# Shaping a minibinder against a DUF86 protein

The target is a DUF86 domain-containing protein from an Actinomycetota bacterium, and the sequence used may represent just one domain.

Target sequence: MIRSDEQRVADILEFADKLERYVLKGYDEFCSEFGTGLAVERLLELIGEATSHLSDEYKQSIPEIPWKEIAGMRTLLAHAYHRIDFAIVWTTATTSVPELARYIRAK

The site lies on its C-terminal helices and their adjoining loops. It includes a charged patch at K68 and E69, a largely hydrophobic stretch from G72 to L77, a loop around D85, and a helix running on through I88 toward L100.

The binder is a 92-residue minibinder, starting from: SLKEKLKELIEEAKKNKKKKSKDSKKLVEAIIEFILEIEKAGFQLDEKEYSKIADNMSDSAKSDLIKVVQKRKLESWAFPTLLIAVQIKMNQ

Predicted structure:
């Protein structure tokens, strides 16, 4: 078996765990530390990239996850010239990413 | 069809952009309701479709949309992707 889905799942969960560490400090700390916002933006892009490498069969096995929206997010982040608003990044990291990780772990 | 509803939403955004009034409340609610509708139907937009919505919004409407969505704490992946598209197009 090609292990690419297993490796991509492991990567996604690792990135989600790293995101969790950055957001545990609270929103005020998230906004005040310059590197934190950039790190989380990069982790979101990496999550999107990893999901783009998942097989269609794997994606179809979890139809609750909106894979096209995650791919769109990655594309927009990759082409953003300016930094993304902290509140948008924070919301994605604290709601959407934990939901994704929950579905992947339950599979 | 949802494609026709998207076209109507874009036309509503164009009309709002042309108005002297800065009231964007109706447009913002229409966008949110559309996103919730496509989520319930299992449909997904690509980044070009989100960018098209953003391209047709005034900066005032973009700012209002970001504020309202974040205040309501909506959890769909569509909202982060929409808001990123909107924010990227701010002041262009």
């Amino acid at each position: 078996m090609i292990r690419s889905d297993e490796q991509r799942v492991a990567d996604i969960l690792e990135f989600a765990d790293k995101l969790e560490r950055y957001v545990l400090k609270g929103y005020d700390e998230f906004c005040s530390e310059f590197g934190t916002g950039l790190a989380v933006e990069r982790l979101l892009e990496l999550i999107g990239e990893a999901t783009s490498h998942l097989s269609d069969e794997y994606k179809q096995s979890i139809p609750e996850i909106p894979w096209k929206e995650i791919a769109g997010m990655r594309t927009l982040l990759a082409h953003a010239y300016h930094r993304i608003d902290f509140a948008i990044v924070w919301t994605t990291a604290t709601t959407s990413v934990p939901e994704l990780a929950r579905y992947i772990r339950a599979k | 069809s949802l494609k026709e509803k998207l076209k109507e939403l874009i036309e509503e955004a164009k009309k709002n952009k042309k108005k002297k009034s800065k009231d964007s409340k109706k447009l913002v609610e229409a966008i949110i309701e559309f996103i919730l509708e496509i989520e319930k139907a299992g449909f997904q937009l690509d980044e070009k479709e989100y960018s098209k919505i953003a391209d047709n919004m005034s900066d005032s409407a973009k700012s209002d949309l970001i504020k309202v969505v974040q205040k309501r704490k909506l959890e769909s992946w569509a909202f982060p992707t929409l808001l990123i598209a909107v924010q990227i197009k701010m002041n262009q």

Each variant carries two edits and is compared with the running best, initially this starting design. All structures and binding changes come from a prediction model, with nothing measured in the lab.

## The binder's last helix and the target's D85 loop

The first variant, S76R with L83K, is predicted to bind far worse. Binder K83 still touches target I88, but R76 finds no steady partner, and binder T81 and I84 lose contacts with target G72 and L76. A charge beside hydrophobic I88 may be costly, though either edit could be responsible.

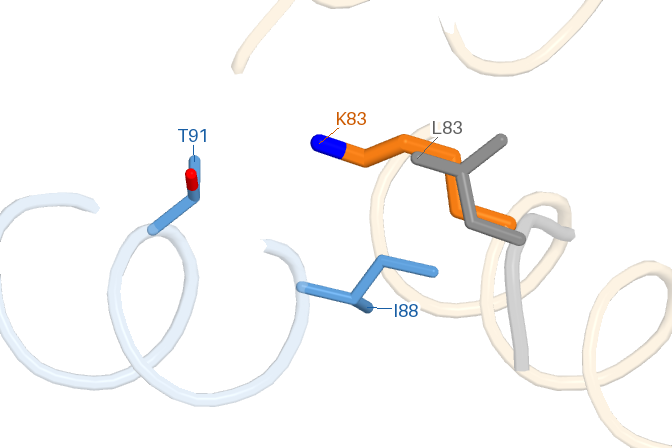
L83K near target I88 and T91, with the old side chain in gray, the new one in orange and target residues in blue. Here and below, any dashes link polar atoms that lie close in one sampled model; the description keeps to bonds found in a majority of the models.

With E47M and Q87L, predicted affinity is much lower, and the model cannot place the binder reliably. Binder E47 had rested on target G72, T75 and L76, while Q87 hydrogen-bonded to the backbone of target R83 and D85. Leucine has no side-chain amide to make those bonds.

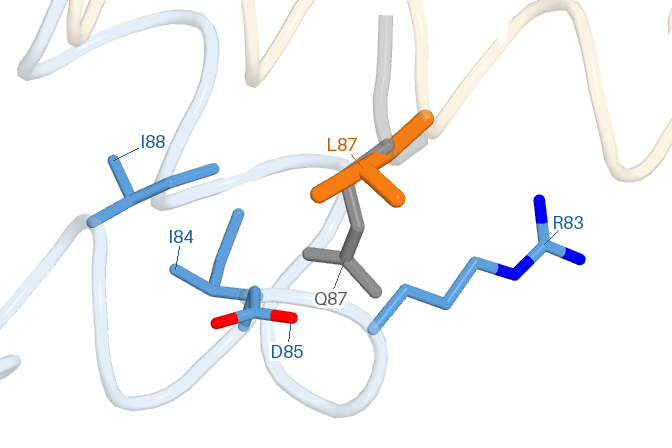
Q87L beside target R83, I84, D85 and I88.

Pairing L83R with Q87L is also predicted to impair binding severely. Again no dependable pose emerges. The pair removes the binder's hydrogen-bonding amide and puts a charge where leucine met target I88.

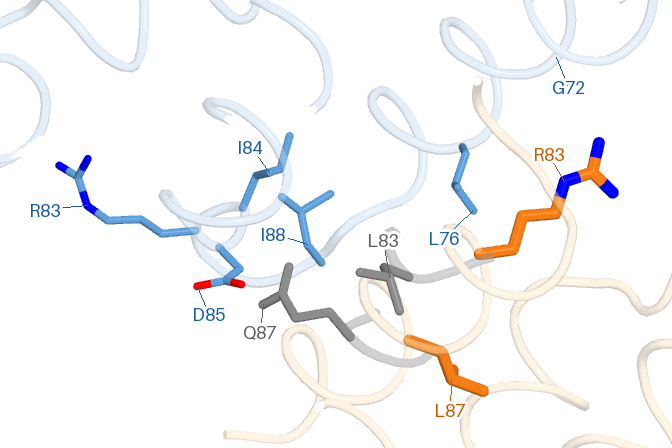
Q87L and L83R, with target residues including R83, I84, D85 and I88.

Q44Y with Q87M is far less likely to bind, by the model, and its placement is uncertain. Binder Q44 had lain against target P66, K68 and E69, hydrogen-bonding to the K68 backbone. Methionine at 87 is flexible like glutamine but cannot replace its polar bonds.

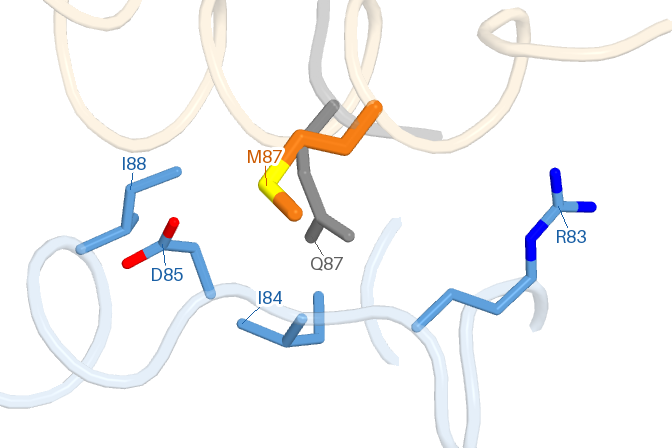
Q87M beside target R83, I84, D85 and I88.

## Around the target's K68 and E69

E33K and G42K together are predicted to be harmless, with no clear gain. Neither binder position holds a steady target contact before or after, which probably explains the tolerance. Binder W77 loses its contact with target T92 at no evident cost.

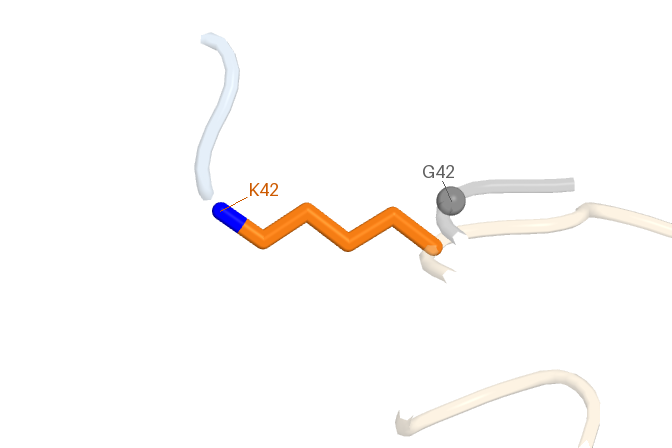
G42K, with no target residue near enough to be drawn.

The model finds L45T with A85N much less likely to bind and settles on no clear arrangement. Binder L45 had bonded to target E69 through its backbone, which threonine could in principle still do. Binder A85 had sat against target L76, a greasy neighbor that may suit a larger, polar asparagine poorly.

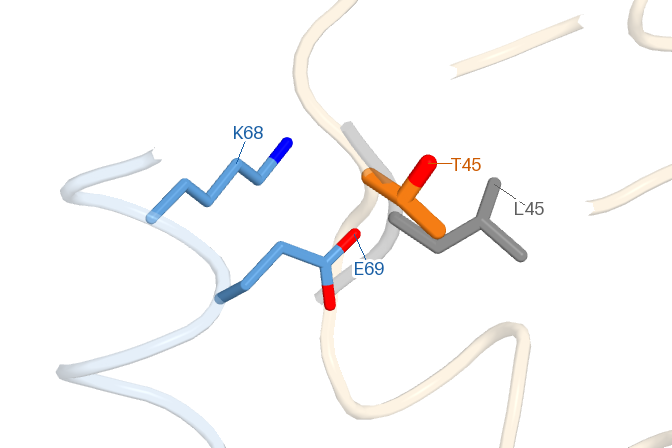
L45T laid onto the earlier design's pose, near target K68 and E69.

Q44R with S76F leaves predicted affinity about the same. Binder R44 keeps the packing on target P66, K68 and E69 and one of two hydrogen bonds to K68, so its long side chain seems a fair substitute. Binder F76 makes no lasting contact, where serine only grazed target S96. The starting design remains the running best.

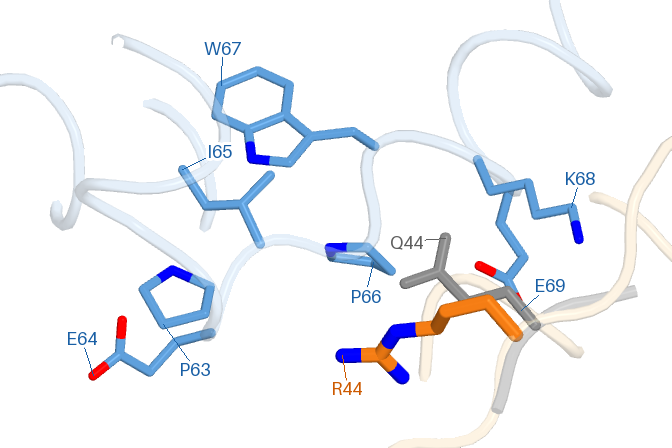
Q44R alongside target residues P63 through E69.

## The target's hydrophobic face and the binder's third helix

W77Y with A85K is predicted to be very harmful, leaving no trustworthy pose. Binder W77 had nestled among target P66, I70, M73, T92, S96, V97 and L100 and hydrogen-bonded to the S96 backbone. Tyrosine may underfill that pocket, while lysine brings bulk and charge toward target L76.

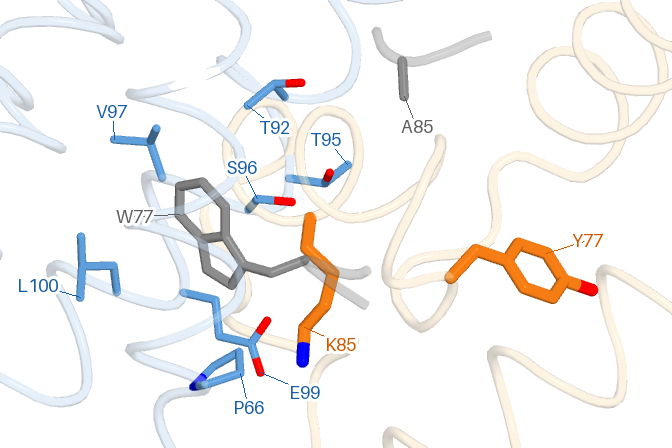
W77Y and A85K laid onto the earlier design's pose, with target residues including P66, S96, V97 and L100.

For E47G with I84L, predicted affinity is lower. Binder G47 only brushes target G72, giving up T75 and L76, and binder L84 no longer reaches target I88. Binder P80 and T81 lose contacts too. New polar links, including a salt bridge from binder E49 to target K68, apparently do not compensate.

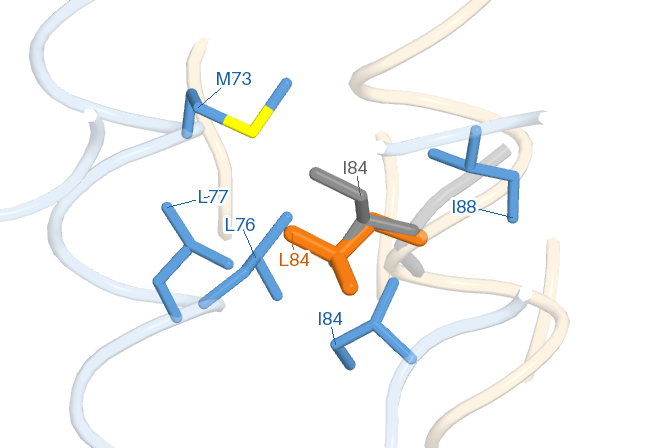
I84L among target M73, L76, L77, I84 and I88.

E47V with A85V is predicted to bind much worse, and its docking is unresolved. Both original binder residues touched target L76. Valine branches close to the backbone, so it may crowd this surface or sit less comfortably in the binder's helices.

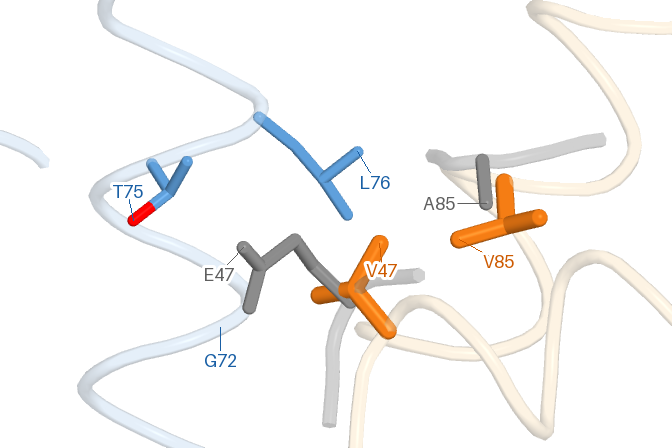
E47V and A85V near target G72, T75 and L76.

Predicted affinity also falls steeply with I84K and I88M, for which the model finds no convincing pose. Binder I84 had packed against target L76, L77, I84 and I88, and binder I88 against target L76 and A80. Burying a lysine among those hydrocarbons is the likelier problem.

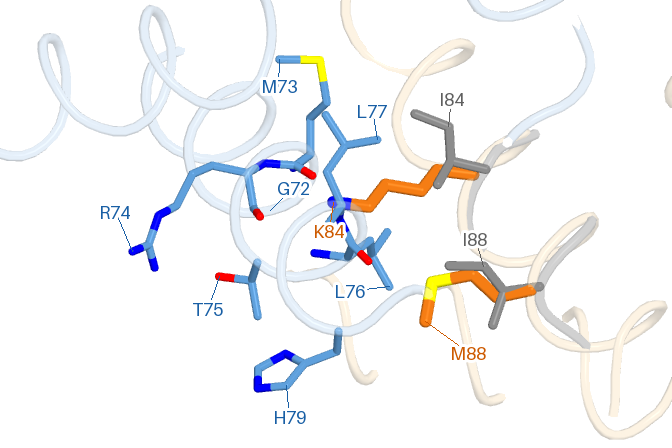
I84K and I88M laid onto the earlier design's pose, near target residues including M73, L76 and L77.

E47D with Y50F is predicted to improve binding, and it becomes the running best. The shorter binder D47 retains target G72, T75 and L76. Binder F50 still lies against target E69 but lacks tyrosine's hydrogen bond to it, while the backbone of binder A78 gains one. Binder I84 loses target L76. The interface may settle more comfortably, though neither edit can be credited alone.

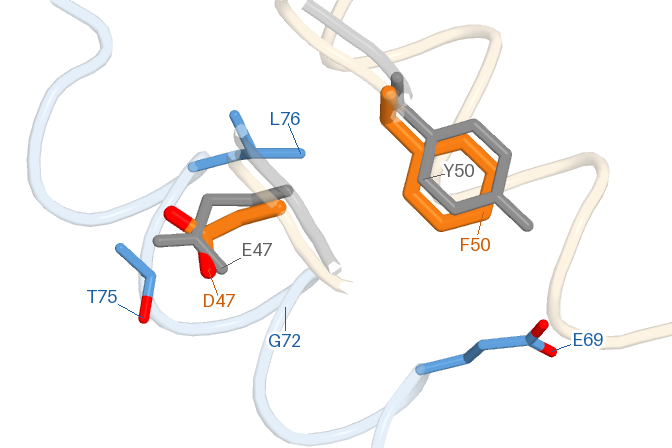
E47D and Y50F with target E69, G72, T75 and L76.

On that new background, D47L with K48D is predicted to bind worse. Binder L47 holds target T75 and L76 but loses G72, and position 48 stays out of steady contact. Binder E75 also ends up near target E99, a possible source of repulsion.

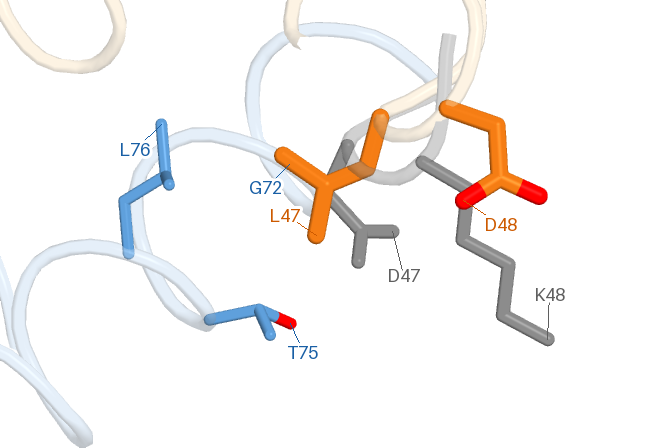
D47L and K48D near target G72, T75 and L76.

## Back at the D85 loop

L83M with Q87K is predicted to impair binding sharply. Binder M83 adds target T91 to its I88 contact, and K87 forms a salt bridge with target D85. However, glutamine's backbone bonds and packing disappear, suggesting that an opposite charge is a poor replacement for that fit.

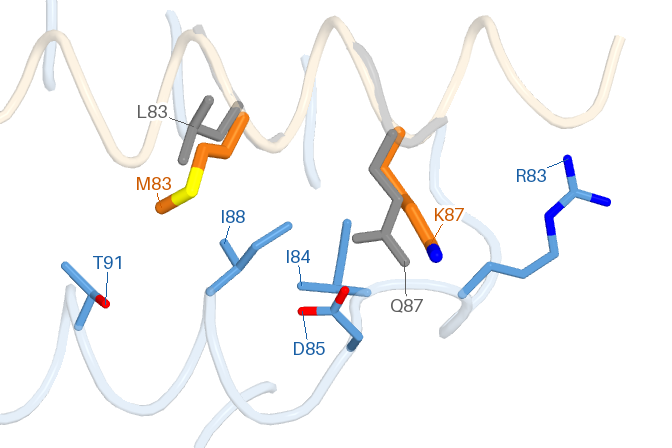
Q87K and L83M with target R83, I84, D85, I88 and T91.

D46Y with Q87D is far less likely to bind, by the model. Binder Y46 adds a hydrogen bond to target K68, and D87 bonds to target H82 and the D85 backbone. But the bond to target R83 is gone, and D87 sits close to the negative charge of D85, which plausibly outweighs the gains.

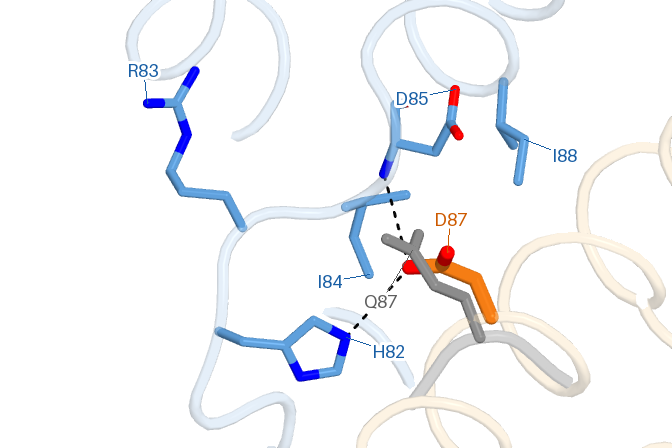
Q87D beside target H82, R83, I84, D85 and I88.

## The binder's loops and the rim of the site

Predicted affinity is far lower for L45F with D46E. Binder F45 keeps the backbone bond to target E69, while E46 only skims target K68, where aspartate had packed. These modest contact changes do not explain so large a drop.

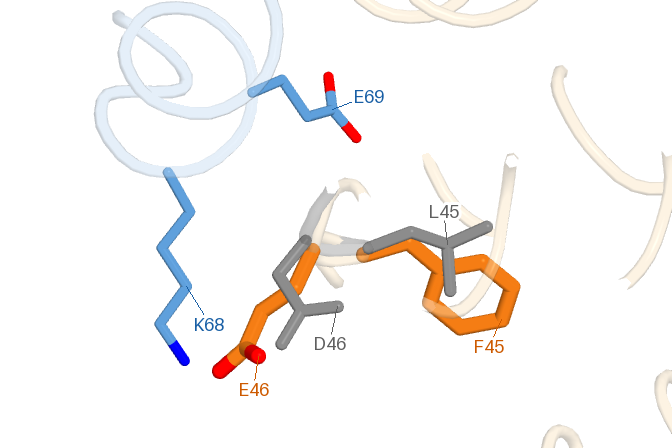
L45F and D46E near target K68 and E69.

Q44A with I88L is predicted to be very harmful. Binder A44 stays against target K68 and E69 but loses P66, and it can hydrogen-bond only through its backbone. Binder L88 keeps target L76 and A80 and adds target I84. Lost reach at 44 is a plausible cause, although leucine's different shape may also matter.

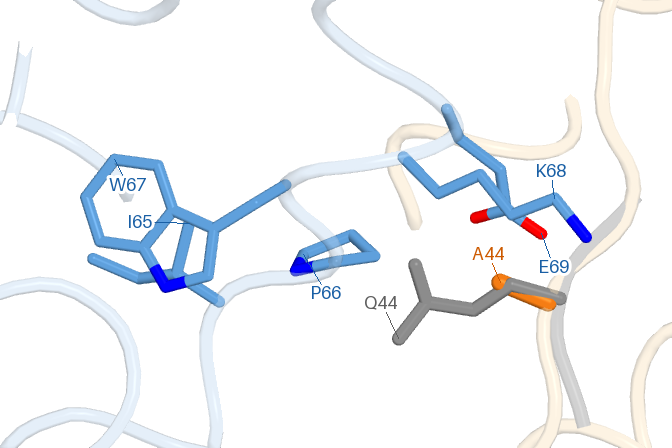
Q44A alongside target I65, P66, W67, K68 and E69.

G42R with E75S is predicted to be helpful, and both edits are carried forward. Binder R42 reaches target E64, where glycine touched nothing. Binder S75 rests on target T95, replacing a glutamate that hovered by target S96 and E99. Both changes plausibly suit this acidic rim, one adding positive charge and the other removing negative charge.

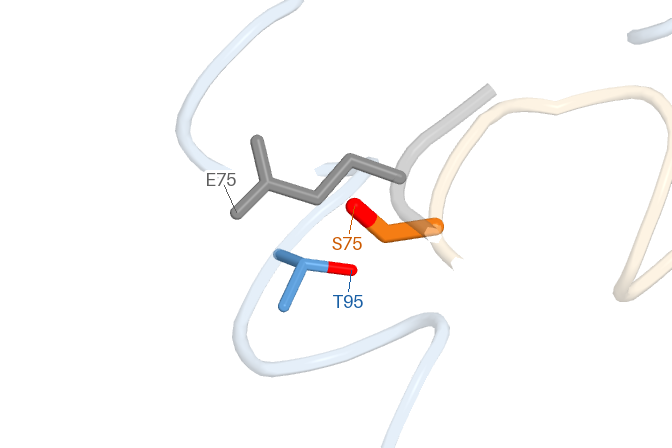
E75S next to target T95.

## Around the target's I88

Q70L with I84V is predicted to bind better, making it the running best. Binder L70 keeps target A87 and adds target I88. The smaller binder V84 lets go of that same I88 while holding target M73, L77 and I84. Leucine seems to take over a hydrophobic contact that valine gives up, so the edits may be complementary.

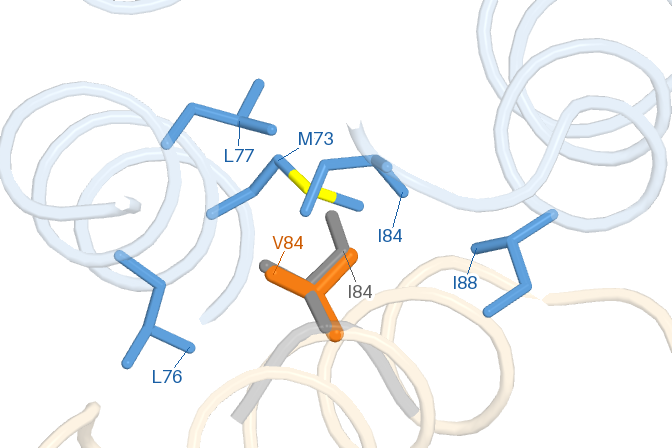
I84V among target M73, L76, L77, I84 and I88.

## What the target wants

That last variant is the overall best, carrying G42R, E47D, Y50F, Q70L, E75S and I84V. It is predicted to bind far better than the start, and the model is confident of its interface.

Final sequence: SLKEKLKELIEEAKKNKKKKSKDSKKLVEAIIEFILEIEKARFQLDDKEFSKIADNMSDSAKSDLIKVVLKRKLSSWAFPTLLVAVQIKMNQ

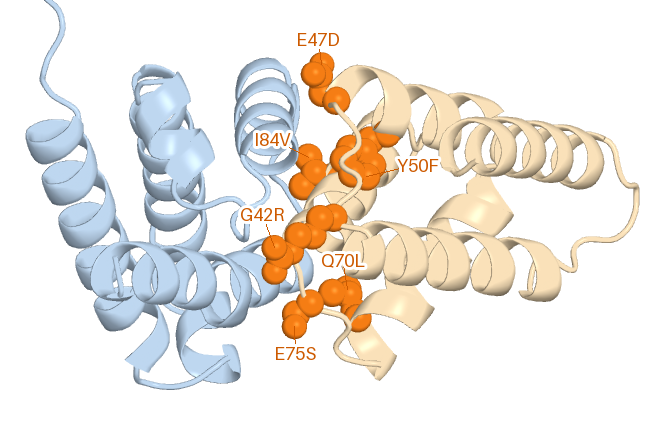
The final complex, with the target in pale blue, the binder in pale orange and side chains that differ from the start as orange spheres.

Because edits came in pairs, preferences at single positions are inferences. The predictions favor keeping binder W77 in the pocket lined by target I70, M73, V97 and L100, and binder Q87 bonded to the backbone of target R83 and D85. Between them, they favor a compact hydrophobic face on the binder: L70 and L83 against target I88, V84 against target M73 and L77, and A85 and I88 against target L76.

Along the target's K68 and E69, the model favors a long polar side chain at binder 44, retention of L45 and D46, and phenylalanine at 50 paired with a short aspartate at 47. At the acidic rim, it favors arginine at binder 42 together with a small, neutral residue at 75.

The predictions argue against replacing binder Q87, enlarging A85, putting charges at 83 or 84, or using glycine or a hydrophobic residue at 47. A new salt bridge or hydrogen bond is not enough to recommend an edit if it displaces a close existing fit.